The target is a hemerythrin domain-containing protein from Actinospica.

Target sequence: MPEGANAVTELRREHDAMEAMAARVASLEPCPERARLVHEVASRFLTHARAEQRFLYPALRRYLPAGGSDAVEQTRQDDAAEQIALSIDRAGEDSDAYEALVNQLMLDIQRHVATQETVLLPTLLDTCPPEDLNNLGRQLRAGLADEREGDA

Starting nanobody, numbered sequentially rather than by an antibody scheme: QVQLVESGGSLVQPGGSLRLSCAASGRTDSILIVGWFRQAPGKEREFVAAIETSGGYTNYADSAKGRFTLSRDNTKNTVYLQMNSLKPDDTAVYYCAALILDLSRFFSELFNYWGQGTQVTVSS

Co-folded model of the target and the binder:
Amino acid sequence: MPEGANAVTELRREHDAMEAMAARVASLEPCPERARLVHEVASRFLTHARAEQRFLYPALRRYLPAGGSDAVEQTRQDDAAEQIALSIDRAGEDSDAYEALVNQLMLDIQRHVATQETVLLPTLLDTCPPEDLNNLGRQLRAGLADEREGDA
Amino acid sequence: QVQLVESGGSLVQPGGSLRLSCAASGRTDSILIVGWFRQAPGKEREFVAAIETSGGYTNYADSAKGRFTLSRDNTKNTVYLQMNSLKPDDTAVYYCAALILDLSRFFSELFNYWGQGTQVTVSS
């Protein structure tokens, strides 16, 4: 039983996984494997963002001093990244626009991770009671598992 | 590339105030986070405060909370650290650093550009 990791630890694990995938994309020349990885990291990021919108952003509103505006801005960034991911699919890997869109998505992921890891999550650790943070971690794990079973 | 120039370091008495400036030049549209760090003689460099440029989010080390305030002037690409109620323990070289989004630097140090530092000395 996993007492499990708290929400910050769970999100750091997700961020590490997404960064590892993004780094692999950035290290590869265009090829079918890279195109598969682009799709895989886009899908993982969007699933991650949905779980955050359901569970993390309400916690930001509740515990952080400017949490309402934090949640709105993070949601706006998530929506923008989703539009980039859709544009990648529509353009296809033979399009002149493909590489710029892929680079933008990788930068959006990097921004997401950097902002949360450097500012938002440390603030949440300071303001959220430990038991609430543990409960949030369980909600995030369960929410991520549901989203990934749906994608199978 | 990006250059960061700190200014405002000085000698002040305990209880005094200083405002440090970090002026950025070059490709400043790439800067996501500006941070302040400090290093006292014989100690490791430590985090003081950071501000995220797009949302204005801030984070302060325990030693800075309640005494130091970050702000920024986007028209001058400058971040300020207002330091109040200064103590001798605040004596250090203060460094400005930037976190710049860069696909070639995944898993490197988070802050990848640094200024040369400005000396703050608090003594009677």
């Amino acid at each position: 039983m996993p007492e499990g990791a708290n929400a910050v630890t769970e999100l750091r694990r997700e961020h590490d996984a997404m960064e590892a995938m993004a780094a692999r994309v950035a290290s590869l020349e265009p090829c079918p494997e890279r195109a598969r990885l682009v799709h895989e990291v886009a899908s993982r990021f969007l699933t991650h963002a949905r779980a955050e919108q359901r569970f993390l952003y309400p916690a930001l509103r509740r515990y952080l001093p400017a949490g309402g505006s934090d949640a709105v801005e993070q949601t706006r960034q998530d929506d923008a990244a989703e539009q980039i991911a859709l544009s990648i699919d529509r353009a296809g890997e033979d399009s002149d626009a493909y590489e710029a869109l892929v680079n933008q998505l990788m930068l959006d992921i990097q921004r997401h991770v950097a902002t949360q890891e450097t500012v938002l999550l440390p603030t949440l650790l300071d303001t959220c009671p430990p038991e609430d943070l543990n409960n949030l971690g369980r909600q995030l794990r369960a929410g991520l598992a549901d989203e990934r079973e749906g994608d199978a | 590339q990006v250059q960061l120039v700190e200014s405002g370091g000085s000698l002040v008495q305990p209880g005094g105030s200083l405002r440090l400036s970090c002026a950025a030049s070059g490709r400043t549209d790439s800067i996501l986070i500006v941070g302040w760090f400090r290093q006292a003689p014989g100690k490791e460099r430590e985090f003081v405060a950071a501000i995220e440029t797009s949302g204005g989010y801030t984070n302060y080390a325990d030693s800075a909370k309640g005494r130091f305030t970050l702000s920024r002037d986007n028209t001058k690409n400058t971040v300020y650290l207002q330091m109040n109620s200064l103590k001798p323990d605040d004596t250090a070289v203060y460094y400005c650093a930037a976190l710049i989004l860069d696909l070639s630097r995944f898993f490197s140090e988070l802050f990848n550009y640094w200024g040369q530092g400005t000396q703050v000395t608090v003594s009677s």

All structures here are predicted, and each mutation's effect is judged from a computed score for the interface, not from a measurement.

The starting nanobody is the first template, the best design so far against which a variant is compared. F111D replaces a CDR3 phenylalanine that only grazes target T118. The variant comes out far behind in the prediction, with no reliable placement on the target. The ring may support the loop's shape or cover a surface that tolerates charge poorly.

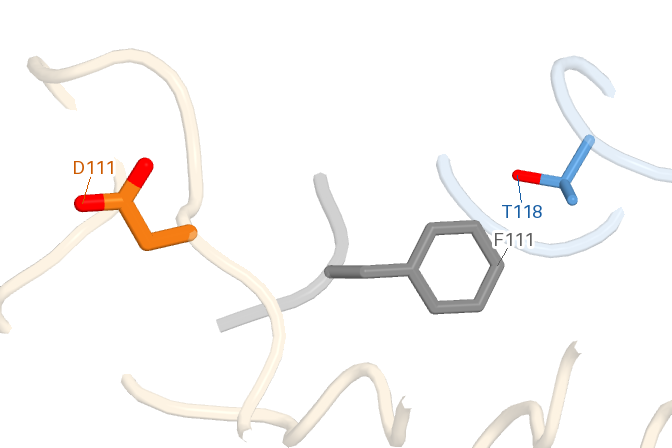
F111D overlaid on the template's pose near target T118, with the old side chain gray, the new one orange and target residues blue. These views use one predicted model apiece and draw its polar contacts as dashes; the description keeps to bonds found in a majority of the models.

L103M changes a CDR3 leucine that rests against N103, M106 and L107 on a target helix. It is far inferior by the score, and its pose is uncertain. Methionine is also hydrophobic, so this patch probably favors leucine's branched, less flexible shape.

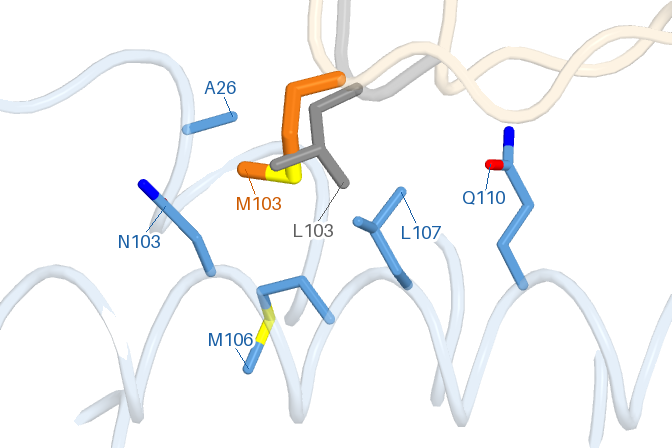
L103M beside target A26, N103, M106, L107 and Q110.

In CDR1, I33S puts serine in place of an isoleucine packed against target T118. This variant comes out behind, and the prediction settles on no convincing pose. A small polar side chain presumably cannot replace the nonpolar contact.

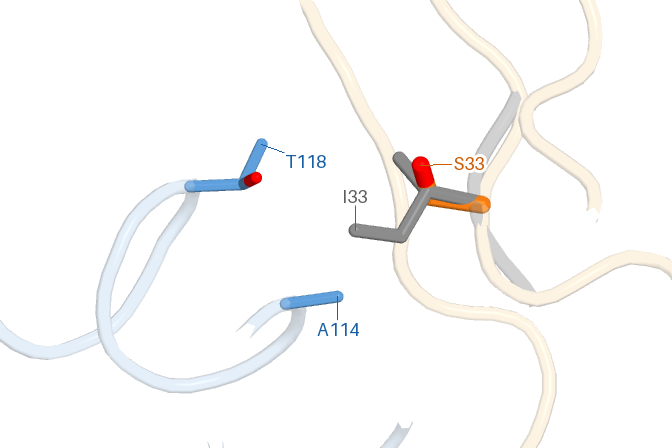
I33S overlaid on the template's pose, with target A114 and T118.

S54Q lengthens a CDR2 serine that lightly touches target E73, Q77 and R111. The score is essentially unchanged, so the template keeps serine. Glutamine makes a hydrogen bond to target R111, but the cost of ordering a flexible side chain and stripping away its water may cancel the benefit.

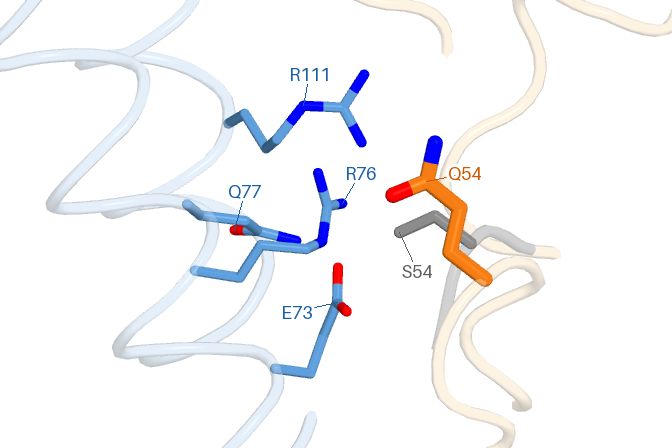
S54Q among target E73, R76, Q77 and R111.

D102H alters a CDR3 residue whose backbone hydrogen-bonds to target Q110. The variant finishes level with the template and is not kept. Histidine preserves the bond, which likely explains the tolerance: a backbone contact need not depend on the side chain.

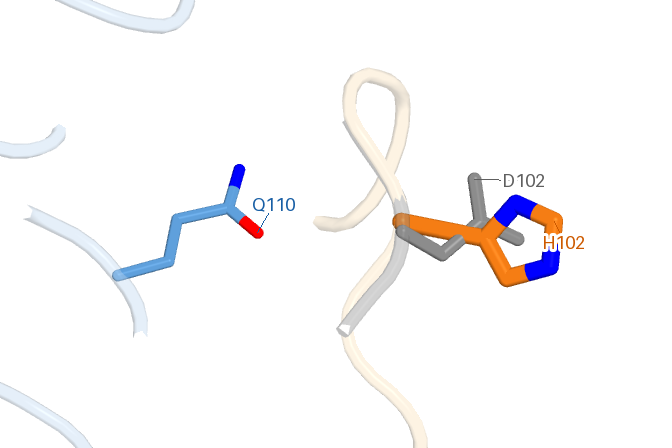
D102H next to target Q110.

Y57W enlarges a CDR2 tyrosine that lies against target D70, T115, V119 and L120 and hydrogen-bonds to Q74. The prediction is about even, and tyrosine stays. Tryptophan trades target T115 for L64 and bonds to D70 instead of Q74, while binder L103 loses contact with target N103. The gains and losses appear to balance.

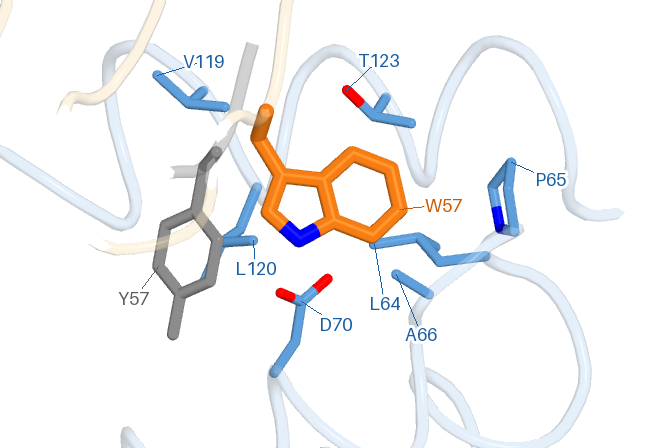
Y57W with target L64, P65, A66, D70, V119, L120 and T123.

Next door, T58R replaces a threonine in marginal contact with target V119 and T123. It is inferior by the score. There is no dependable pose to interpret, but a long, charged arginine may fit poorly here, or the local backbone may prefer a β-branched residue.

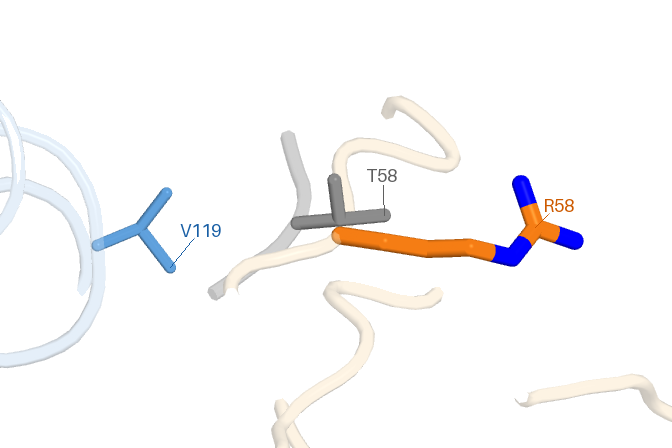
T58R near target V119.

L32A trims a CDR1 leucine that leans on target R111. The variant comes out far ahead in the prediction and becomes the template. Alanine hardly reaches the arginine, but CDR2 gains contacts: binder E52 forms a salt bridge with target R111, binder S54 hydrogen-bonds to target Q77, and binder Y57 packs against target Q74. Removing bulk plausibly lets the neighboring loop settle more snugly.

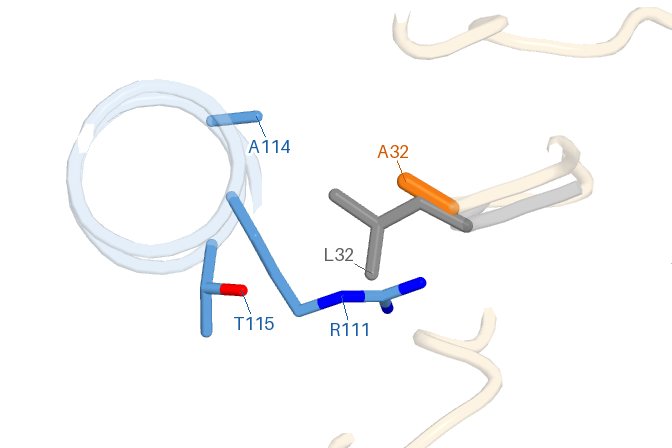
L32A with target R111, A114 and T115.

R105G removes a CDR3 side chain that just brushes target Q110. Against the new template, it is far inferior by the score. Glycine keeps the faint contact, binder Y57 gains a hydrogen bond to the target D70 backbone, and binder E109 is no longer close to the like-charged target E19. These changes do not explain the loss; perhaps glycine makes the loop too flexible.

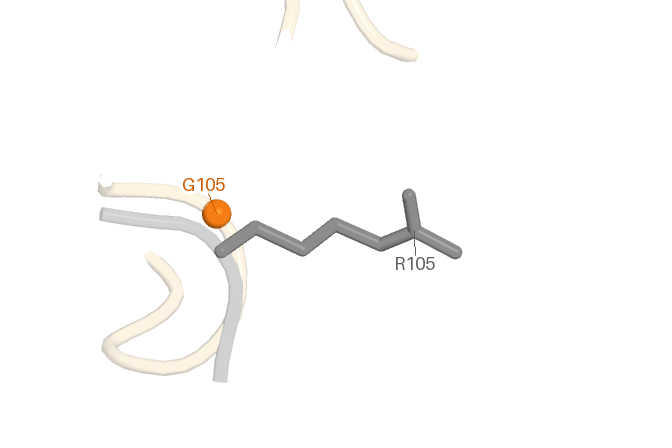
R105G, with no target residue near enough to be drawn.

E52D shortens the CDR2 glutamate that pairs with target R111 and rests on T115. This variant is superior by the score, and the template now carries L32A/E52D. Aspartate gives up the salt bridge but keeps the packing on target T115 and adds a hydrogen bond to it. A short, well-placed acceptor seems to be worth more here than an ion pair between flexible side chains.

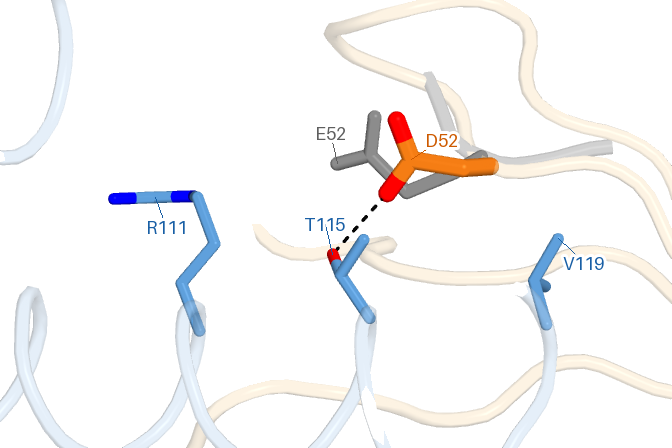
E52D beside target R111, T115 and V119.

Y57D puts an acid in place of the tyrosine, which now contacts target D70, E73, Q74, T115, V119 and L120. It falls far behind in the prediction. The ring's packing and its hydrogen bond to target Q74 vanish, the aspartate sits near target D70, and binder D52 loses its hydrogen bond to target T115. Lost packing and charge repulsion probably both contribute.

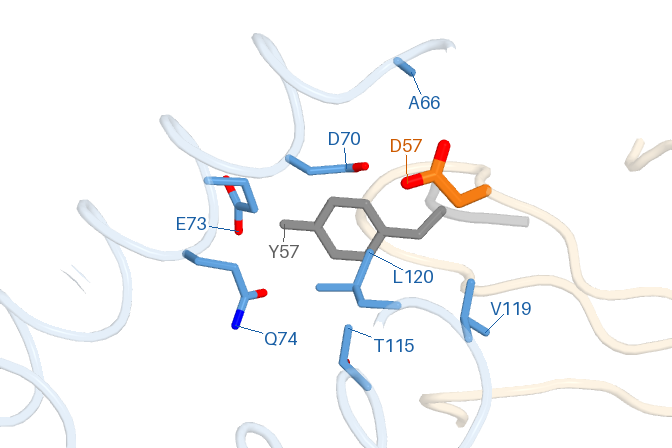
Y57D among target A66, D70, E73, Q74, T115, V119 and L120.

F107S exchanges a CDR3 phenylalanine lying against the helix residues E19 and A23 of the target for serine. The variant comes out ahead, and the mutation joins the template. Serine only skims target E19, and binder Y57 loses its packing on target E73, so the contacts do not account for the gain. A small polar group may simply suit the neighborhood of a glutamate better than a bulky ring.

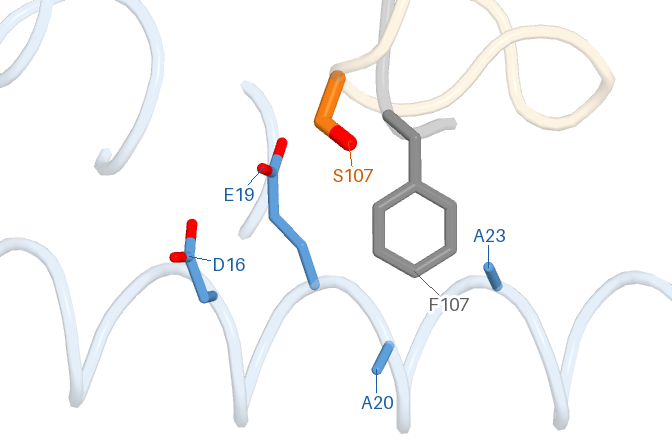
F107S with target D16, E19, A20 and A23.

G55S adds a side chain to a CDR2 glycine that scarcely touches target E73. The result is far inferior by the score. Serine finds no consistent partner, and binder S54 switches its hydrogen bond from target Q77 to R111, suggesting that the loop has shifted.

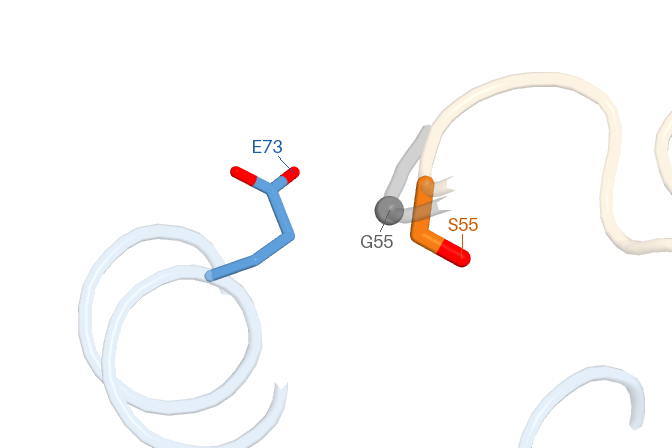
G55S near target E73.

G55V places a branched, nonpolar side chain on the same glycine beside target E73. It comes out far behind the template. Valine packs against that glutamate, and binder Y57 gains contact with target T115 and V119, but binder D52 loses its packing on T115 and binder S54 again loses its bond to target Q77. Both substitutions suggest that this turn needs glycine's small size or backbone freedom.

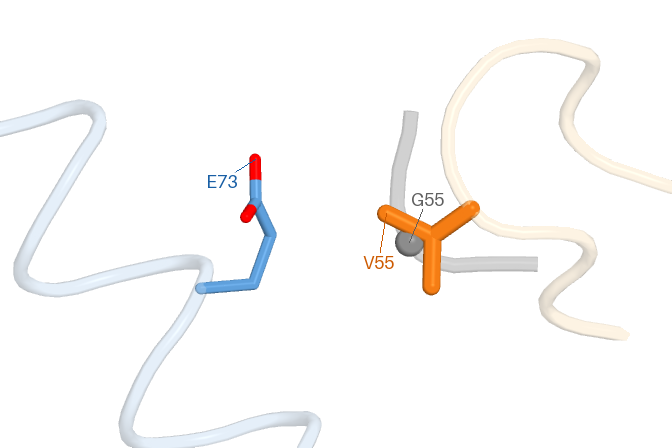
G55V near target E73.

D52Y swaps in an aromatic ring for the aspartate that touches and hydrogen-bonds to target T115. By the score it is far inferior, and no trustworthy pose emerges. Tyrosine is probably too large for the space against this helix.

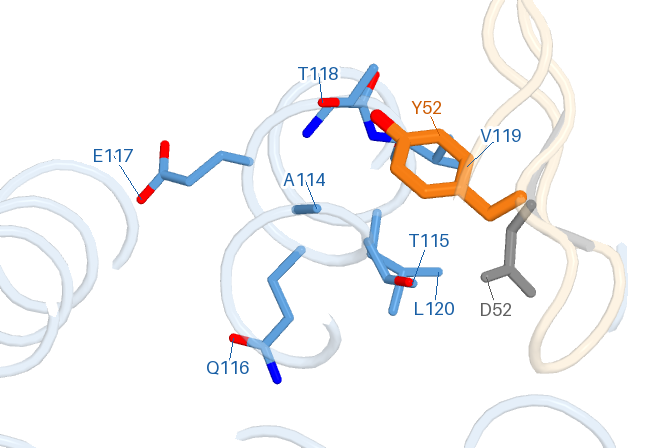
D52Y overlaid on the template's pose, with target residues A114 through L120.

D52E lengthens that same aspartate at target T115, restoring the original glutamate in a template that now includes F107S. The variant lands far behind in the prediction. Glutamate still rests on target T115 but lacks the hydrogen bond, and its earlier salt bridge to target R111 does not return. Since the charge is unchanged, side-chain length appears to be what matters.

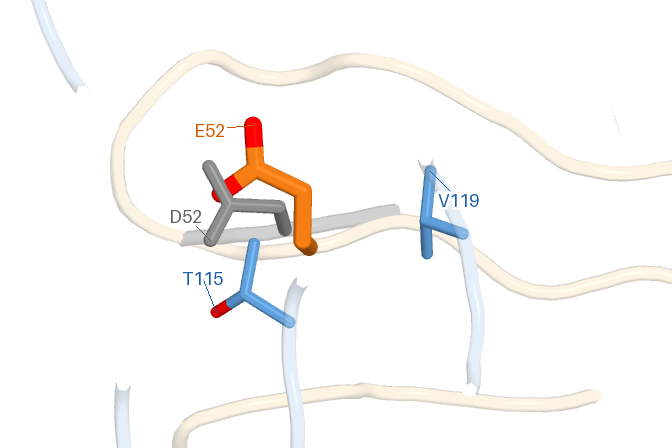
D52E beside target T115 and V119.

The best design overall is L32A/E52D/F107S, which is far superior to the starting nanobody by the score and has a confidently predicted interface.

Final sequence: QVQLVESGGSLVQPGGSLRLSCAASGRTDSIAIVGWFRQAPGKEREFVAAIDTSGGYTNYADSAKGRFTLSRDNTKNTVYLQMNSLKPDDTAVYYCAALILDLSRFSSELFNYWGQGTQVTVSS

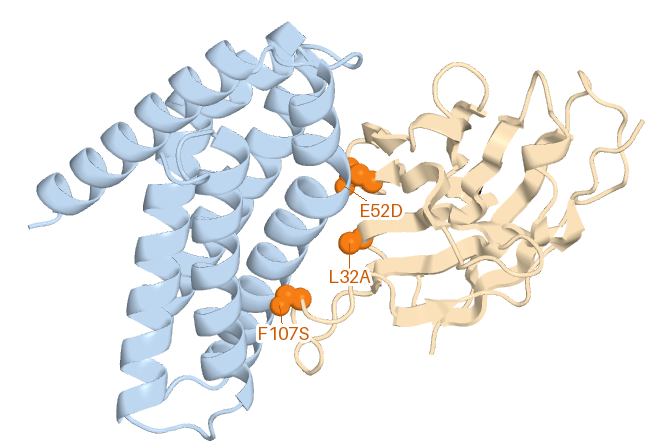
The final complex, with the target pale blue, the binder pale orange and the side chains of L32A/E52D/F107S as orange spheres.

The predictions favor a binder that lays hydrophobic side chains along the target helix running from N103 to V119. Binder L103 covers target N103, M106 and L107, and even methionine is a poor substitute. Binder I33 meets target A114, T118 and V119, and binder F111 meets T118; neither tolerates the small polar replacement tried. Binder L99 and L101 line the same helix, and binder F106 spans from target Q110 to E19, A22 and A23, although these three binder positions are untested.

In CDR2, the predictions favor a short aspartate at 52 to hydrogen-bond with target T115, glycine at 55, and a large aromatic at 57, where tyrosine and tryptophan fare alike. Binder S54 bonds to target Q77, and the backbone at binder position 102 bonds to target Q110. Further modelled polar links join the binder T58 backbone to target T123, binder N59 to the target T118 backbone, and framework K65 to target D126.

Smaller side chains are preferred at two binder positions: alanine at 32 and serine at 107. The changes to avoid are a longer or bulkier residue at 52, a side chain at 55, an acid at 57 facing target D70, arginine at 58 and glycine at 105. A residue that hardly touches this target is not necessarily free to change, and added contacts do not by themselves mean stronger predicted binding.